Side-chain swaps in a minibinder against SsgA

How does a small protein hold on to a surface that mixes charge with an exposed aromatic ring? This site on SsgA, a sporulation and cell division protein from Frankiaceae, presents a tryptophan among several arginines, with a glutamate and a short loop nearby. Charged groups are costly to pull out of water, so a binder must cover the ring without leaving its neighbors short of partners.

Target sequence: MTRAEAIISVSFDARLLDEGGKFPAELSYRSTDPFAVVIRFDVGNGAWVEWVFARELLEDGLRRPAGIADVRVAPITHAGETVVELSLSSPGGHARIGLPRWAVRTFLRRAAAAVPSGGESRHIDWDLELAPLTEGGPLTGDGPSIAG

Starting minibinder, 76 residues: PSLLSVAQEVGREFEPDEGADVRFSDAPGRVEGVLTRPDDRVELVLEFSDYEGITDEESLKRNVRDLIRYQVDEAR

The two are predicted to dock like this:
């Protein structure tokens, strides 16, 4: 019996909280990479900017401020509307992006339907997830590492 | 305004463009709806918690419209 990959995506308009303005965005999730979520932003010119972060960060950030360093998620009120604030930092700058609450919650409900919380491990190759720890991957590297 | 009343108002906007009848009702924790076209139906769900903390009426209508649009498009 083969495992089918589930791919979840939700498209919505995101907002720059400090500058204003709306732009297309998409949250996506693959059951074969069950600890991670991807958000993409349409920056015009046919290009998309992409960020990858932990599914748990988005889940936690929906309820209370979560995250550290270059990706933080929190519920905030902006102009009479509760939104999910996504704070992104990089060497080139930082942005505060408002995600509609309906979009984030719809996305997480669909992701949980595909891979229930607590059931993520049965959708991954444990040898791949453990290799960095046993081979000295992130613990020995000089650069930043991405943990799921 | 209540989420039910907003959903009913916004849902009527969809009827001419989709050739459909749109109905909503209250349920525990959410508003449930159905958009019925001649050959199919689209189930609609608006969770109360998705709109928690929205006090501006125009923002509420916009968020409801966007979610309904998403659910209708996803069903196509």
């Amino acid at each position: 019996m083969t495992r089918a990959e589930a791919i979840i995506s939700v498209s919505f308009d995101a907002r720059l909280l400090d500058e204003g303005g709306k732009f297309p965005a998409e949250l996506s999730y693959r059951s074969t990479d069950p600890f991670a979520v991807v958000i993409r932003f349409d920056v015009g010119n046919g290009a998309w900017v992409e960020w990858v972060f932990a599914r748990e960060l988005l889940e936690d950030g929906l309820r209370r401020p979560a995250g550290i360093a270059d990706v933080r998620v929190a519920p905030i009120t902006h102009a009479g509307e509760t939104v999910v604030e996504l704070s992104l930092s990089s060497p080139g700058g930082h942005a505060r992006i408002g995600l509609p609450r309906w979009a984030v919650r719809t996305f997480l409900r669909r992701a949980a339907a595909a891979v229930p919380s607590g059931g993520e491990s049965r959708h991954i190759d444990w040898d791949l997830e453990l290799a960095p720890l046993t081979e000295g991957g992130p613990l020995t590297g000089d650069g930043p590492s991405i943990a799921g | 305004p209540s989420l039910l009343s907003v959903a009913q108002e916004v849902g009527r906007e969809f009827e001419p463009d989709e050739g459909a009848d749109v109905r909503f009702s209250d349920a525990p924790g959410r508003v449930e709806g159905v958009l019925t076209r001649p050959d199919d139906r689209v189930e609609l769900v608006l969770e109360f918690s998705d709109y928690e903390g929205i006090t501006d009426e125009e923002s509420l209508k916009r968020n409801v419209r966007d979610l309904i649009r998403y659910q209708v498009d996803e069903a196509r």

The binder meets the site with a loop and its second helix. Each step makes one swap in the baseline, meaning the best design so far. All structures and effects come from a computer model's assessment of the interface, not from measurement.

The first step is N63R. In the binder's second helix, N63 hydrogen bonds to target E81 and rests against target W102. In the computational screen, the swap is predicted to weaken binding greatly, and the baseline stays. The variant has no reliable placement on the target. Arginine could in principle pair with E81, but it may be too long for the space beside the tryptophan.

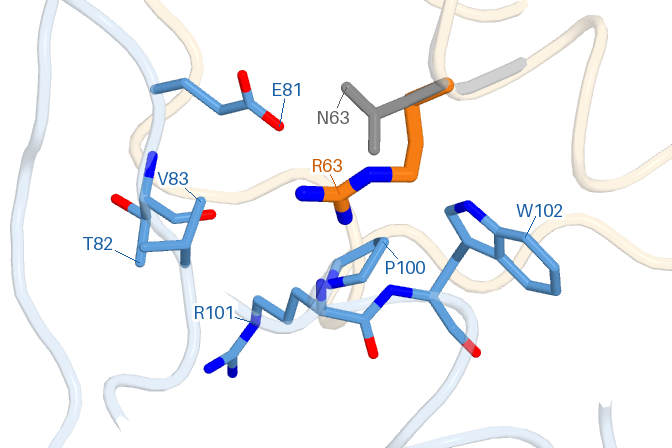
N63R laid onto the earlier pose near target E81, P100, R101 and W102, with the old side chain gray, the new one orange and target residues blue. In every panel, a dashed line is a polar contact in that particular model; the text counts only contacts that most of the models share.

One turn along the helix, D66W replaces a binder aspartate that lies against target W102. In the modelled complex, this variant binds far less favorably than the baseline and is set aside. Its position is uncertain. Aromatic rings can stack, but only given room, and a second tryptophan plausibly crowds this spot.

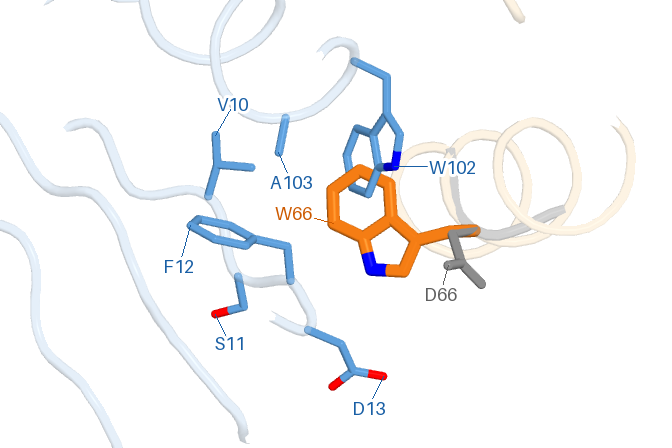
D66W laid onto the earlier pose, with target V10, F12, D13 and W102.

In the binder's loop, I54R changes an isoleucine that packs against target E81. By the prediction, the swap appears to compromise binding severely, so isoleucine stays. No trustworthy pose emerges. The compact, branched side chain may provide a fit that flexible arginine cannot, despite a charge that complements the glutamate.

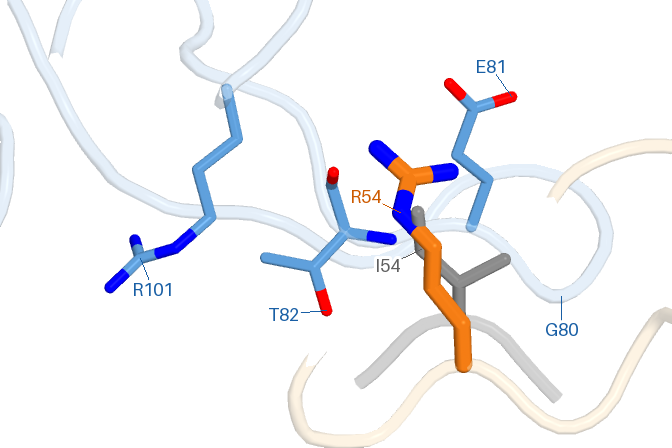
I54R laid onto the earlier pose, with target G80, E81, T82 and R101.

D56L puts leucine in place of a binder loop aspartate that only grazes target A79 and G80. Set against the baseline, the variant ranks lower for predicted binding and is dropped. The model cannot place it with confidence. So faint a contact explains little, although aspartates just ahead of a helix often help organize the local backbone.

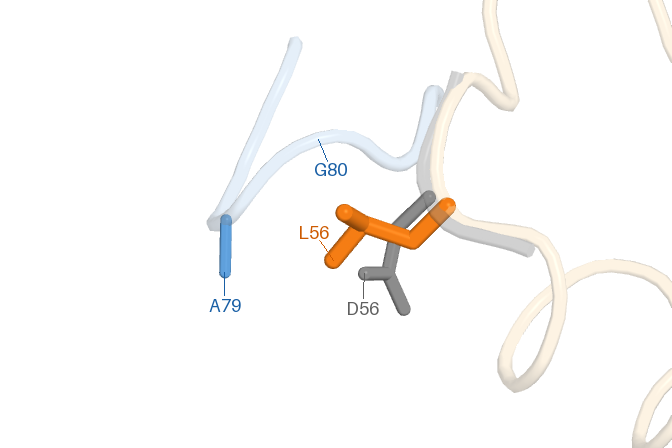
D56L laid onto the earlier pose, beside target A79 and G80.

G53H adds a side chain to a binder loop glycine that brushes target G80, E81 and T82. The screen predicts much weaker binding, and glycine is retained. There is no dependable structure to inspect. Glycine permits backbone angles and close approaches that other residues resist, and histidine could interfere with either.

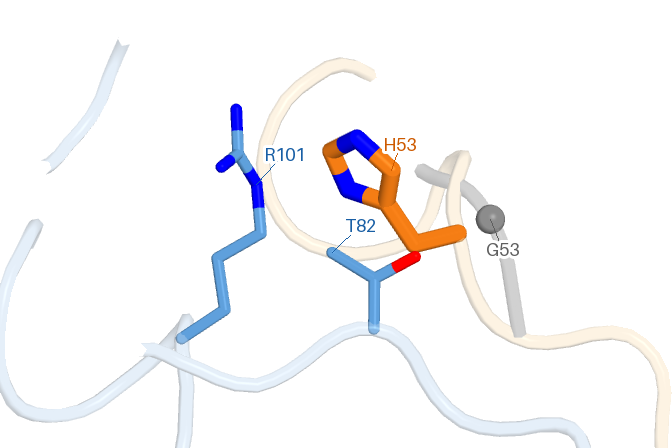
G53H laid onto the earlier pose, with target T82 and R101.

On the binder's third strand, E47Q neutralizes a glutamate just within reach of target R109. In the computed complex, the variant binds less favorably than the baseline and is not kept. Its pose is unresolved. Since glutamine is nearly the same size, a reasonable inference is that the negative charge attracts the target's arginines even without close contact.

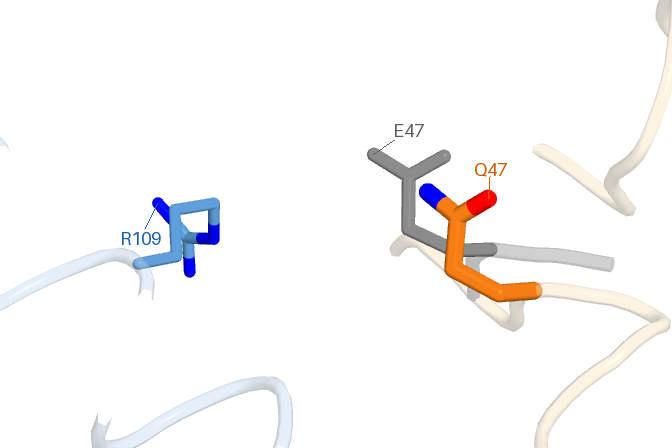
E47Q shown with target R109.

Y70Q replaces a tyrosine on the binder's second helix that lies against target V10, W102 and T106 and hydrogen bonds to target R110. In the calculation, the swap appears to harm binding badly, so tyrosine remains. The variant finds no convincing position. Glutamine can still form hydrogen bonds, but it probably cannot replace the broad ring that covers this patch.

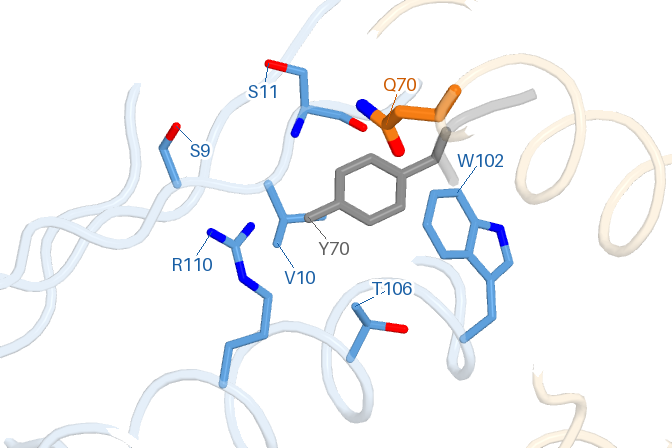
Y70Q laid onto the earlier pose, with target V10, W102, T106 and R110.

N63G returns to the binder asparagine that contacts target E81 and W102, this time removing the side chain. Compared with the baseline, the variant ranks far lower for predicted binding and is discarded. It too lacks a reliable pose. Glycine may loosen the helix, but the losses with both a larger and a smaller residue suggest that asparagine's size and hydrogen bonding suit this spot.

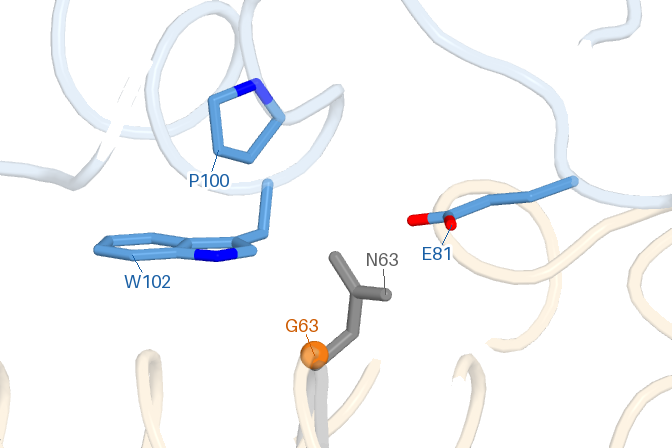
N63G shown with target E81, P100 and W102.

R62K exchanges one positive residue for another in the second helix. Binder R62 forms a salt bridge with target E81 while sitting near the like charge of target R15. The swap is predicted to weaken binding sharply, and the baseline is unchanged. With no credible pose, the cause is unclear, but positive charge alone evidently does not reproduce what arginine does in this design.

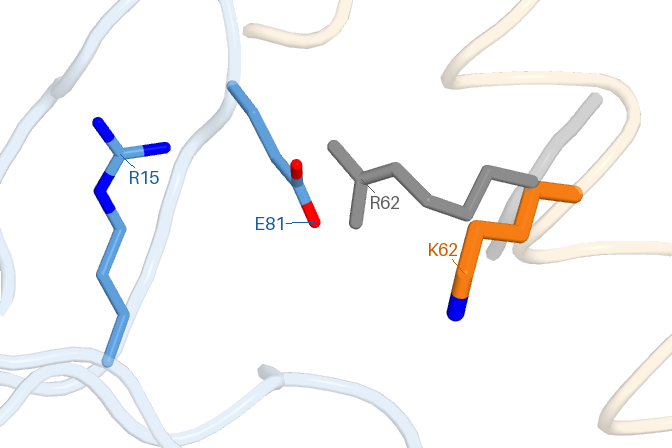
R62K shown with target R15 and E81.

S59A removes the hydroxyl from a serine in the binder's second helix that rests on target E81. In the modelled complex, the variant binds far more favorably, and it becomes the baseline. A59 keeps the contact with E81, and binder D56 now settles against target G80. Alanine favors helices and has no hydroxyl to strip of water, either of which could help the helix and adjoining loop sit closer.

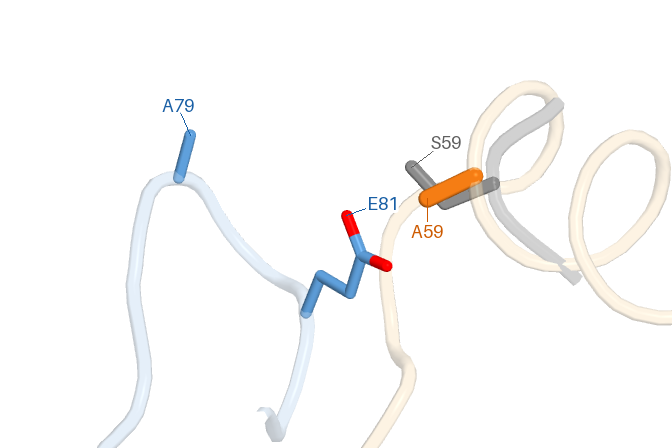
S59A shown with target A79 and E81.

With A59 in place, E74V changes a binder helix glutamate that forms a salt bridge with target R110. By the prediction, the swap appears to undermine binding greatly, so glutamate stays. The binder adopts a different pose, in which V74 makes only glancing contact with target R96. The lost charge pair probably helps fix the orientation of this end of the helix.

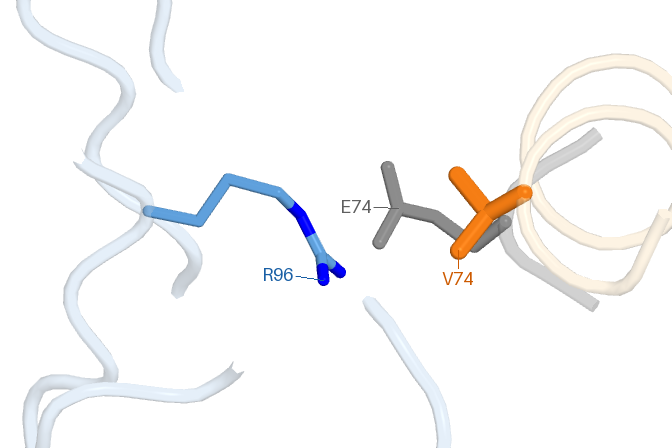
E74V near target R96, with the old binder laid onto the new pose.

S49E alters a binder loop serine that hydrogen bonds to target R105 and, through its backbone, to target R101. Benchmarked against the baseline, the variant ranks higher for predicted binding, and the swap is carried forward with S59A. E49 preserves the backbone bond, lies along R105 and forms a salt bridge with it. The gain likely comes from offering that arginine a longer, oppositely charged partner.

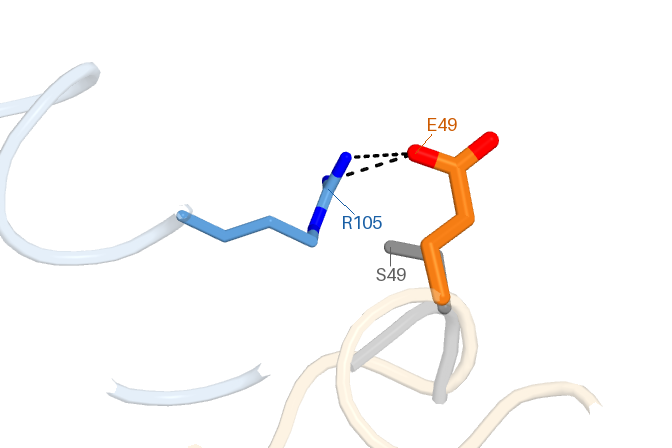
S49E shown with target R105.

R62T shortens the binder arginine, which in this baseline pairs with target E81 and presses against the positively charged target R15. The screen predicts weaker binding, and arginine is kept. T62 has neither contact and merely skims target K22. Losing the salt bridge may cost more in this design than is gained by separating the like charges.

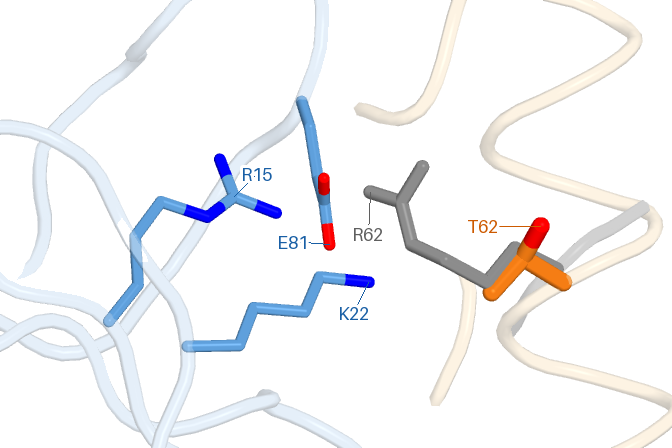
R62T shown with target R15, K22 and E81.

L67N puts a polar amide in place of a binder helix leucine that leans on target W102. In the computed complex, the variant binds more favorably, so L67N joins S59A and S49E in the baseline. N67 still lies against the tryptophan, and the contacts do not explain the gain. One possibility is that an amide better suits the polar surroundings of this ring.

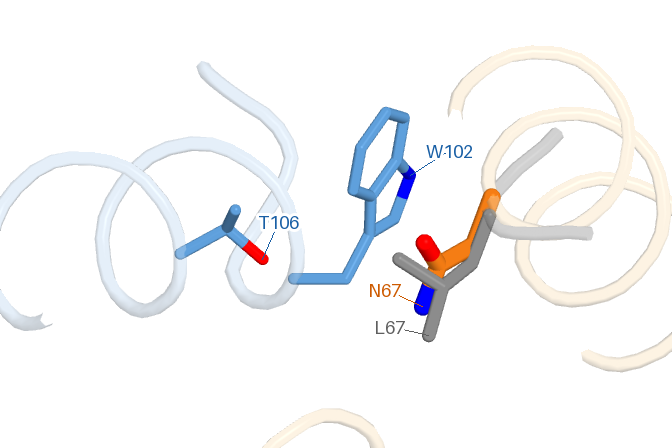
L67N shown with target W102 and T106.

E52T replaces a binder loop glutamate that, in the current baseline, forms a salt bridge with target R101. In the calculation, the swap appears roughly neutral for binding and is not adopted. T52 gives up the salt bridge and makes a backbone hydrogen bond to target T82, while binder E49 loses its packing against target R105. These changes may approximately cancel.

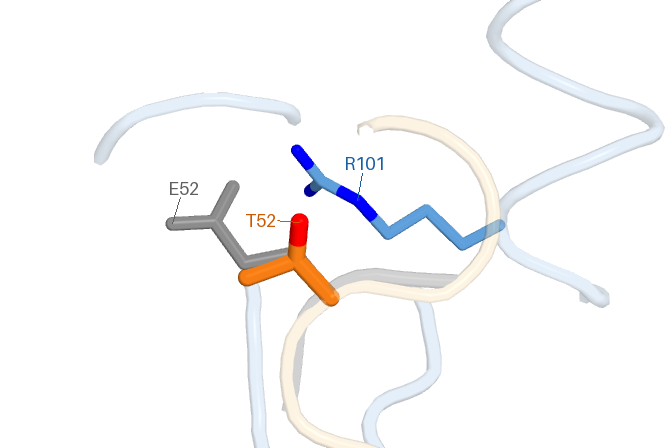
E52T shown with target R101.

R62V places a small hydrophobic residue where the binder arginine contacts target E81 and R15. Set against the baseline, the variant ranks about equally for predicted binding, and R62 stays. V62 loses both contacts and scarcely reaches target K22, much as threonine does, so the contacts do not explain their different outcomes. Lysine, threonine and valine each enter a different baseline, and the value of this arginine may depend on the residues around it.

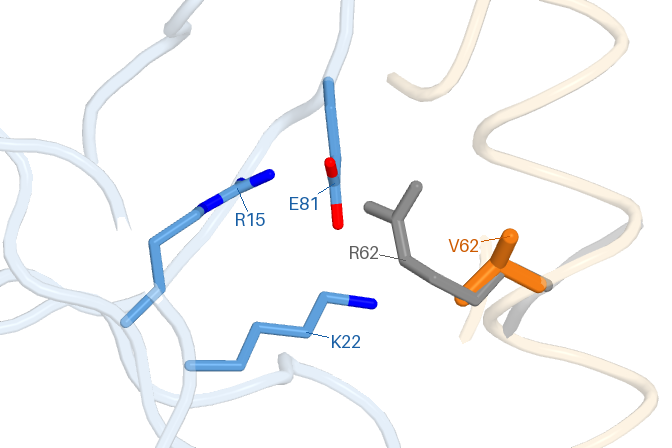
R62V shown with target R15, K22 and E81.

The best design overall carries S59A, S49E and L67N. It ranks far above the start for predicted binding, and its interface is modelled with confidence.

Final sequence: PSLLSVAQEVGREFEPDEGADVRFSDAPGRVEGVLTRPDDRVELVLEFEDYEGITDEEALKRNVRDNIRYQVDEAR

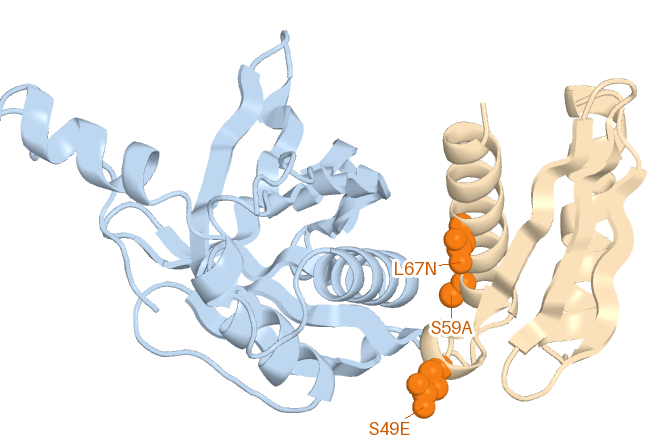
The whole final complex, with the target pale blue, the binder pale orange and the side chains changed by S49E, S59A and L67N as orange spheres.

The predictions favor a binder that answers the target's arginines with acidic side chains. Binder E49 pairs with target R105, binder D50 with target R105 and R109, and binder E74 with target R110. A negative charge is also preferred at the binder's peripheral E47, whereas its E52 can give way to threonine with little computed effect. Around target W102, the favored arrangement is the aromatic ring of binder Y70 together with the short polar side chains of binder D50, N63, D66 and N67.

Near target G80 and E81, the predictions favor a close fit from compact residues: glycine at binder position 53, isoleucine at 54 and alanine at 59, with binder T55 and D56 bonding backbone to backbone with G80. At binder position 62, nothing tried surpasses arginine, though valine matches it in the best design. The models argue against adding bulk at binder positions 53, 63 and 66, making 56 or 74 hydrophobic, giving up the amide at 63 or the ring at 70, and introducing an arginine simply because the target has a glutamate nearby.